The target is a bacterial YgiT-type zinc finger domain-containing protein.

Target sequence: MKCHICGGEVKVATSDMPFKLEANRIVIFKNLPVLQCGQCGEYLIEDPVMARVEEMLDRIDASAELEIVRYAA

Starting nanobody, numbered sequentially along the chain: QVQLVESGGGSVQAGGSLRLSCAASGSGTIFLASAWFRQAPGKGREGVAVILVDGSTYDAVKGRFTISQDNAKNTLYLQMNSLKPEDTAMYYCAASRSIGPNLDYFSPKTYQYWGQGTQVTVSS

In silico complex, binder last:
Amino acid sequence: MKCHICGGEVKVATSDMPFKLEANRIVIFKNLPVLQCGQCGEYLIEDPVMARVEEMLDRIDASAELEIVRYAA
Amino acid sequence: QVQLVESGGGSVQAGGSLRLSCAASGSGTIFLASAWFRQAPGKGREGVAVILVDGSTYDAVKGRFTISQDNAKNTLYLQMNSLKPEDTAMYYCAASRSIGPNLDYFSPKTYQYWGQGTQVTVSS
Repeated sequence: MKCHICGGEVKVATSDMPFKLEANRIVIFKNLPVLQCGQCGEYLIEDPVMARVEEMLDRIDASAELEIVRYAA
Repeated sequence: QVQLVESGGGSVQAGGSLRLSCAASGSGTIFLASAWFRQAPGKGREGVAVILVDGSTYDAVKGRFTISQDNAKNTLYLQMNSLKPEDTAMYYCAASRSIGPNLDYFSPKTYQYWGQGTQVTVSS
């Protein structure tokens, strides 16, 4: 698979990412599956992974201002 | 797929304010980067403001425009204050599932999803 920005090779990896939600809520996802370009370092998150992230976010207590969760397919 | 729909455009006198909204629908409506662009007649699309998934914001309009996002409502906003006639343009929301140290977030090439635009007209 090729990077759409620089044409470099894209590889499967994981990353930890903060998602800022409304009302100053932050959720940090650990082990988030990403595609990363080995040349320019760009990350891409594929649609199925983002859909799963959204499902997991729906289950998190809305009153918590900071949460750290591990991605689970 | 994902759809972006802008609203809130219109006509306003110089010095006035408008708030644009961009509603995201479909599957996977959270993005790693989101932005507002504008295009005046005879010009290319230029980036106006950017918000990243970690909440960081950047603007190109000397602090007159403020980008914000409510992921619970899947909505991106642009608060436009102290409007000037040169702000007259079609305004587009854009979104990306990519993030990286070498991306130019003010370049249209960075964004994969686009709305159809909302017109803003500022009269003197």

Every structure here was computed, as was every judgment that an edit raised, lowered or preserved binding; nothing was measured.

## Trial 1: G28K/V53I

In the starting design, the first parent, CDR1 residue G28 only grazed the target's M50 and E54. The binder's V53, in CDR2, lay against target F19 and shared a backbone hydrogen bond with K20. With G28K/V53I, predicted association was on par with the parent's, and the edits were dropped. K28 reached target E54 without a salt bridge, while I53 merely repeated the valine's contacts.

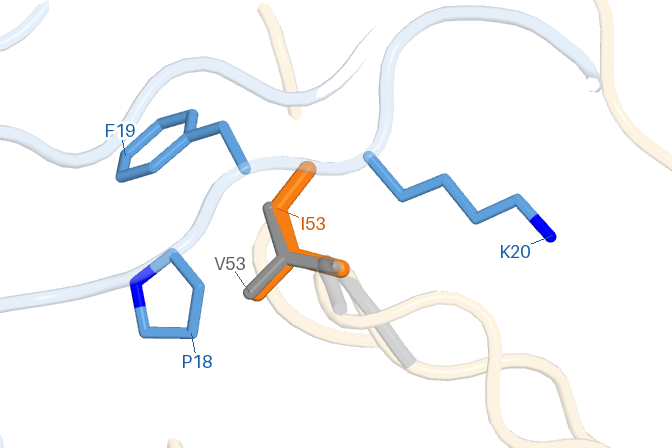
V53I near target P18, F19 and K20, with the old side chain gray, the new one orange and target residues blue. Here and below, any dashes link polar atoms that lie close in one sampled model; the text counts only contacts that most of the models share.

## Trial 2: P101V/N102S

In CDR3, P101 brushed target G41, and N102 hydrogen-bonded to the backbone of target C40. P101V/N102S left predicted binding flat, so the parent stayed. Neither new residue kept a steady contact, which suggests that the asparagine's hydrogen bond had contributed little.

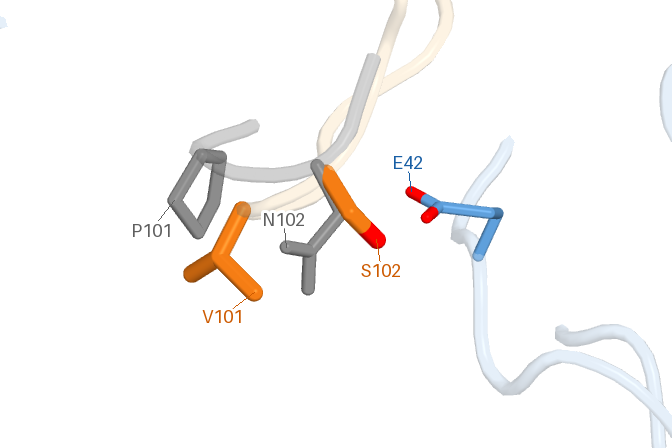
P101V/N102S near target E42, with the old binder laid onto the new pose.

## Trial 3: S98T

S98 in CDR3 made only glancing contact with the target's H4, Y43 and L44. Compared with the parent, S98T produced equivalent computed binding and was not kept. Threonine also skimmed target I5 and E42, but its extra methyl group apparently found nothing to press against firmly.

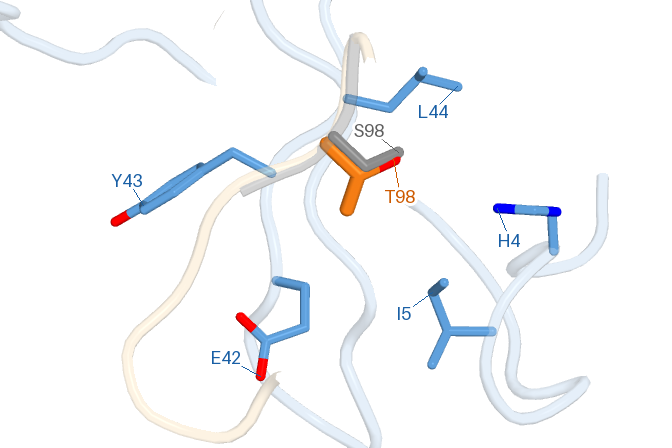
S98T among target H4, I5, E42, Y43 and L44.

## Trial 4: L32F

CDR1 residue L32 rested on the target's hydrophobic F19 and I45. With L32F swapped in, the nanobody ended up a stronger predicted binder and became the parent. F32 kept those partners and added target M50, so the larger ring probably filled this nonpolar patch more fully.

The pose also shifted. Binder I99 gained target M17 and I45, and binder D54 gained target K20. Meanwhile, binder I30 and V53 left target F19, and V53 lost its backbone bond to K20. A single edit had rearranged contacts in all three CDRs.

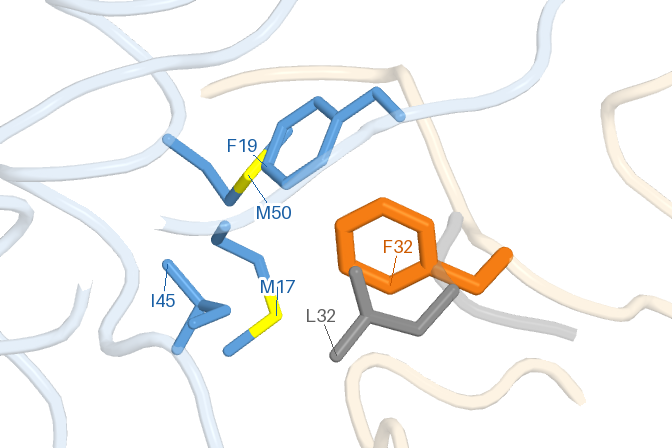
L32F with target M17, F19, I45 and M50.

## Trial 5: F32R

The binder's F32 now sat against target F19, I45 and M50. When F32R went ahead, the parent remained by far the better predicted binder. The variant could not be placed reliably on the target, so there were no new contacts to read. Burying a charged group among these nonpolar side chains was probably too costly.

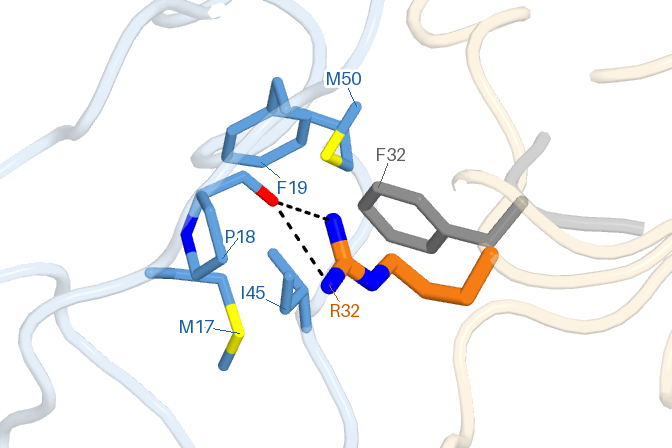
F32R with target M17, P18, F19, I45 and M50.

## Trial 6: T29Y

T29 in CDR1 hydrogen-bonded to target E54 through its own backbone. For the binder carrying T29Y, computed association was level with that of the parent, which was retained. Y29 made the same bond, although binder K109 lost one to target H4. A backbone contact can survive a very different side chain, which likely explains the tolerance.

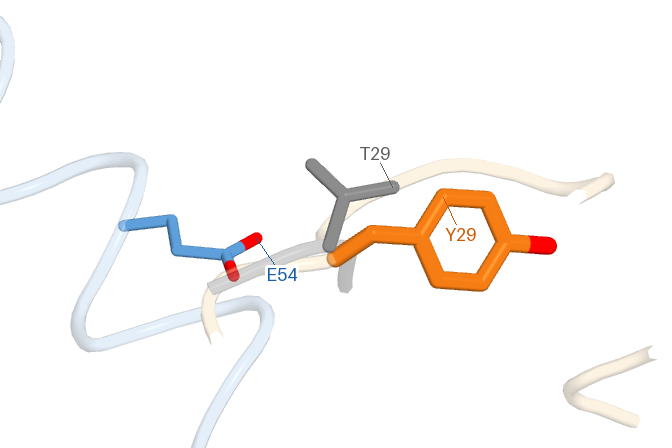
T29Y beside target E54.

## Trial 7: G28K/R97K

Binder G28 lightly touched target A51 and E54. In CDR3, R97 paired its backbone with target I45, formed a salt bridge with D47 and leaned on M50. G28K/R97K sent predicted binding far down and was discarded.

No dependable pose emerged. Suspicion falls on R97K, since lysine keeps the charge but lacks arginine's reach and broad hydrogen-bonding head. However, G28K had been tolerated only with another edit and before the pose shifted, so it could not be cleared.

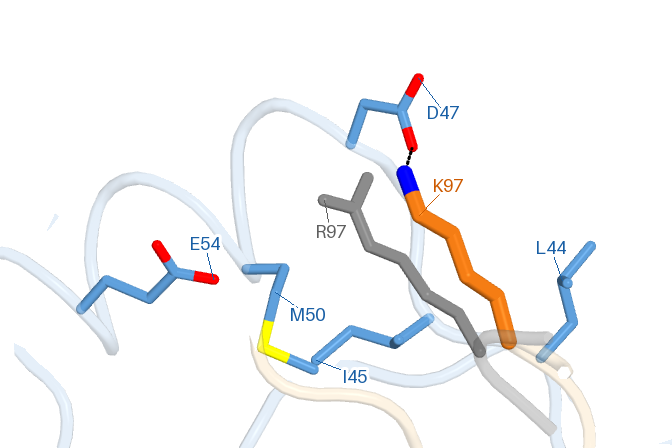
R97K with target L44, I45, D47, M50 and E54.

## Trial 8: Y113S

Y113 in CDR3 hydrogen-bonded to target D47. Relative to the parent, Y113S produced looser predicted binding and was set aside. S113 had no lasting contact, presumably because its hydroxyl could not reach as far. Binder Q1 and R97 made new contacts with D47, apparently without compensating, and binder K109 lost its bond to target H4.

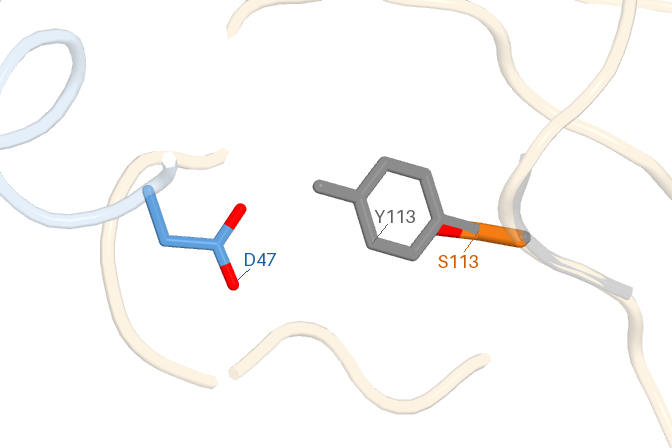
Y113S near target D47.

## Trial 9: Y113V

The next edit again replaced the tyrosine that bonded to target D47. With Y113V in place, the nanobody ended up a weaker predicted binder, so Y113 stayed. Valine made no steady contact, and amid other rearrangements binder K109 and Q112 lost their bonds to target H4. Since both a small polar and a small nonpolar residue fell short, tyrosine's combination of length and hydroxyl seemed to matter.

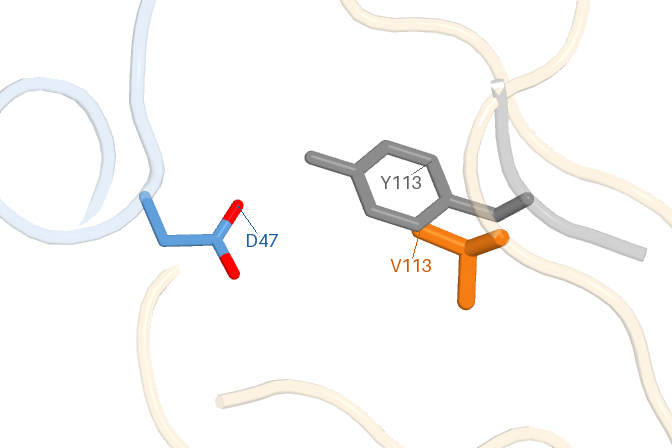
Y113V near target D47.

## Trial 10: S27Q/G28S

In CDR1, S27 grazed target D47 and A51, and G28 grazed A51 and E54. Once S27Q/G28S went ahead, the parent was outperformed in predicted binding, and the pair was carried forward.

Q27 only skimmed target P48 and A51. S28, however, hydrogen-bonded to the backbone of target D47 and settled against M50 and A51, while binder D54 gained target L21. A small polar side chain plausibly suited this spot beside the target's helix, though neither edit was tested alone.

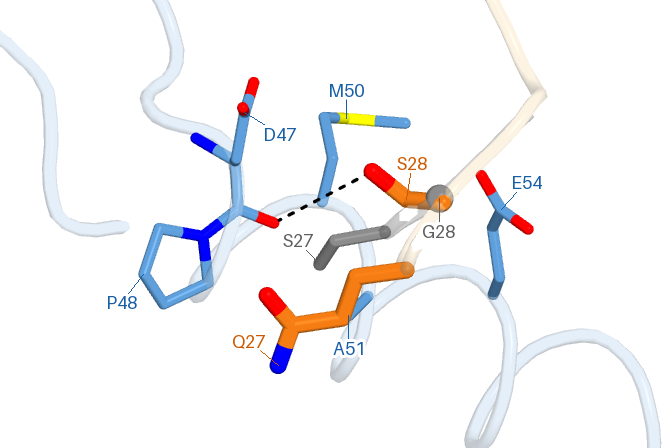
S27Q/G28S along target D47, P48, M50, A51 and E54.

## Trial 11: T29D/F32T

Binder T29 still held its backbone bond to target E54, and F32 covered target F19, I45 and M50. For the binder carrying T29D/F32T, predicted association was strongly disfavored, and the parent stood. No trustworthy pose was found. Threonine probably left the hydrophobic patch underfilled, but aspartate may also have been repelled by E54, and the two effects could not be separated.

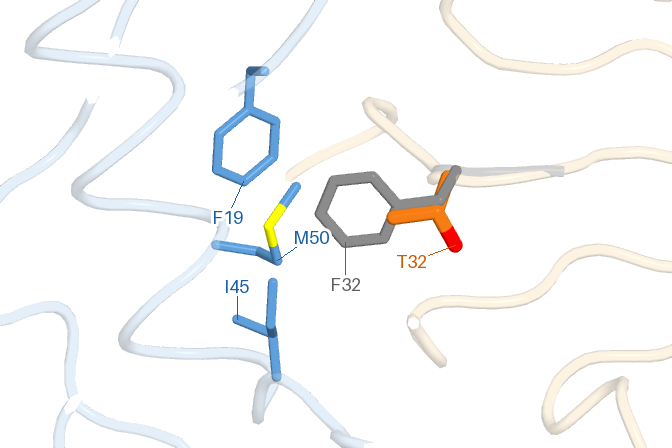
F32T with target F19, I45 and M50.

## Trial 12: T29K

This edit put a positive charge at binder position 29, whose backbone bonded to the acidic target E54. T29K left computed binding flat against the parent and was not adopted. K29 kept the backbone bond but formed no salt bridge, and binder Q112 slipped off target H4. As with tyrosine, the side chain seemed to add nothing. Opposite charges nearby do not necessarily pair.

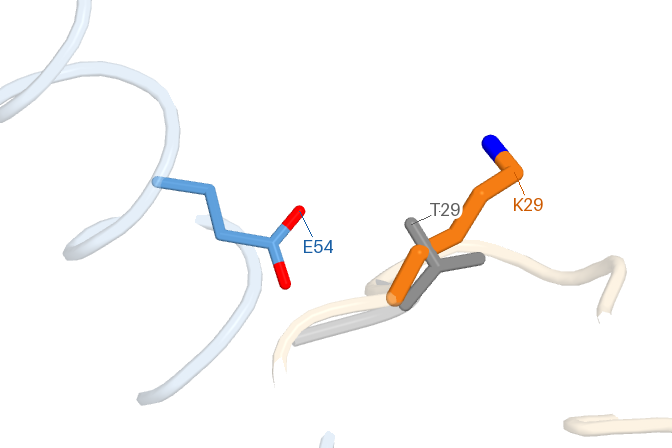
T29K beside target E54.

## Trial 13: I30L/S34V

In CDR1, I30 lay against target M50 and E54 and made a backbone hydrogen bond to E54, whereas S34 had no steady target contact. Compared with the parent, I30L/S34V produced tighter predicted binding, and both edits were kept.

L30 retained the packing, but the backbone bonds from binder positions 29 and 30 to target E54 disappeared. Binder S28 bonded to E54 instead and left M50. Framework residue K73 gained a salt bridge with target E22, and binder I99 traded target I45 for Y43. V34 stayed clear of the target. Leucine's different branching or an internal effect of valine may have reseated the loop, but the contacts did not single out a cause.

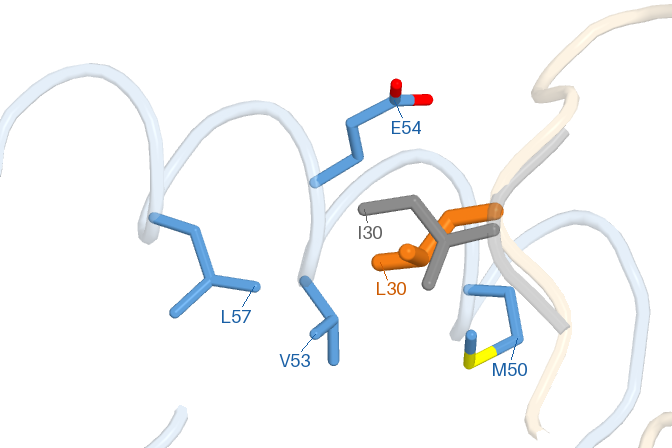
I30L with target M50, V53, E54 and L57.

## Trial 14: I99L/L103R

In CDR3, I99 packed against target M17 and Y43 and shared a backbone bond with Y43, while L103 rested on target I5 and E42. With I99L/L103R swapped in, the nanobody became a weaker predicted binder, and the pair was dropped. L99 kept M17 and the backbone bond but lost the packing on Y43. R103 held no steady contact, despite the acidic E42 nearby. Either loss of nonpolar contact could have been responsible.

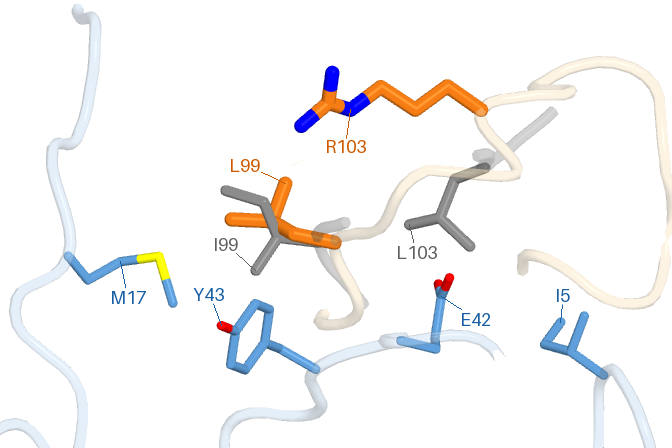
I99L/L103R with target I5, M17, E42 and Y43.

## Trial 15: V53I

By now the binder's V53 only brushed the target strand at K20, L21 and E22. When V53I went ahead, it outperformed the parent in predicted binding and took its place. I53 packed against target L21, its extra carbon probably closing a small gap.

In trial 1 the same edit, paired with G28K, had brought no predicted gain, but position 53 then lay on target F19. An edit's value can evidently depend on the pose and the other residues present.

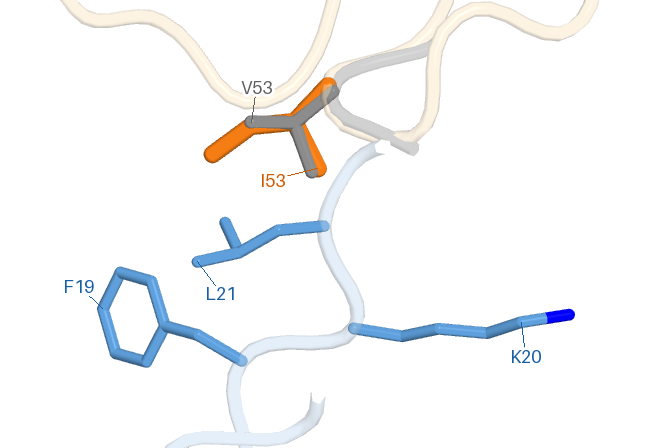
V53I with target F19, K20 and L21.

## Trial 16: L103V

The binder's L103 spanned target I5 and E42. With L103V, predicted association was on par with the parent's, and leucine was retained. The shorter V103 kept E42 but lost I5, while binder N102 regained its bond to the backbone of target C40. Either the I5 contact mattered little or that bond offset its loss.

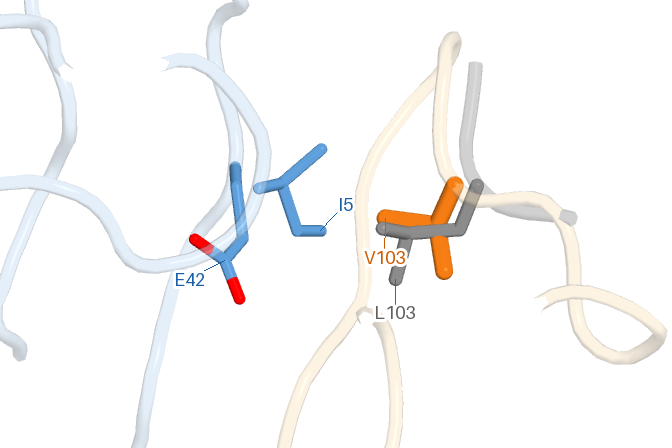
L103V with target I5 and E42.

## Trial 17: R97H/L103Y

Binder R97 still engaged target I45, D47 and M50, and L103 lay on target I5 and E42. R97H/L103Y brought predicted binding down sharply, so the parent stayed.

H97 kept the backbone pairing with I45 and the contact with M50, but met D47 with a hydrogen bond and packing instead of a salt bridge. Y103 touched only E42, and binder S98 gained target L44. Because losing I5 had been tolerated in trial 16, replacing arginine with a mostly uncharged histidine was the likelier cause, though tyrosine's bulk could have contributed.

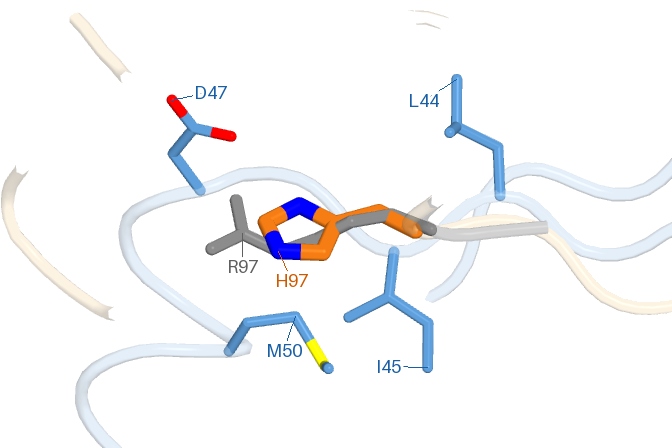
R97H with target L44, I45, D47 and M50.

## Trial 18: I53V/I99F

Binder I53 packed against target L21, and I99 against target M17 and Y43, with a backbone bond to Y43. Compared with the parent, I53V/I99F produced looser predicted binding and was not kept. V53 again merely grazed the target, whereas F99 preserved the isoleucine's contacts. Undoing trial 15 could explain the decline by itself, leaving the effect of phenylalanine uncertain.

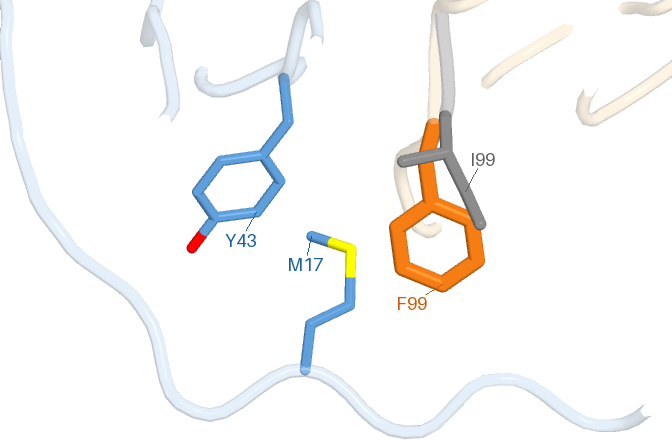
I99F with target M17 and Y43.

## The resulting design

The best design overall came from trial 15 and carried S27Q/G28S/I30L/L32F/S34V/V53I. It was predicted to bind far better than the starting nanobody, with a confidently modelled interface.

Final sequence: QVQLVESGGGSVQAGGSLRLSCAASGQSTLFFAVAWFRQAPGKGREGVAVILIDGSTYDAVKGRFTISQDNAKNTLYLQMNSLKPEDTAMYYCAASRSIGPNLDYFSPKTYQYWGQGTQVTVSS

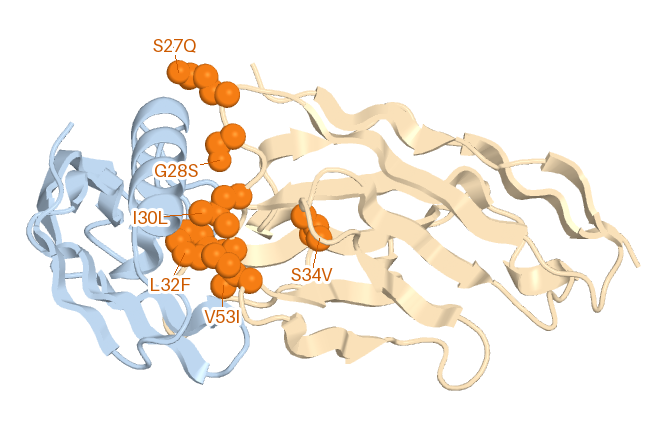
The whole final complex, with the target pale blue, the binder pale orange and side chains that differ from the start as orange spheres.

## What this target wants

The predictions favor a large hydrophobic residue at binder position 32, where phenylalanine covered target F19, I45 and M50. They also favor arginine at 97 and tyrosine at 113, both engaging target D47, although R97 was never changed alone. Isoleucine at 53 suited target L21 once the pose had shifted.

Around these, the favored design placed binder Q27, S28 and L30 along the target helix at M50, A51 and E54. Binder I99 packed on target M17 and Y43, and backbone bonds from positions 97 and 99 held CDR3 against target I45 and Y43. Binder D54 and K73 formed salt bridges with target K20 and E22, but were never varied.

Binder positions 29, 98, 101 and 102 appeared more forgiving, and 103 accepted valine. The predictions argue against a charged or small polar residue at 32, a short side chain at 113, and lysine or histidine in place of R97. They gave no reward for simply placing a positive charge near the target's E42 or E54.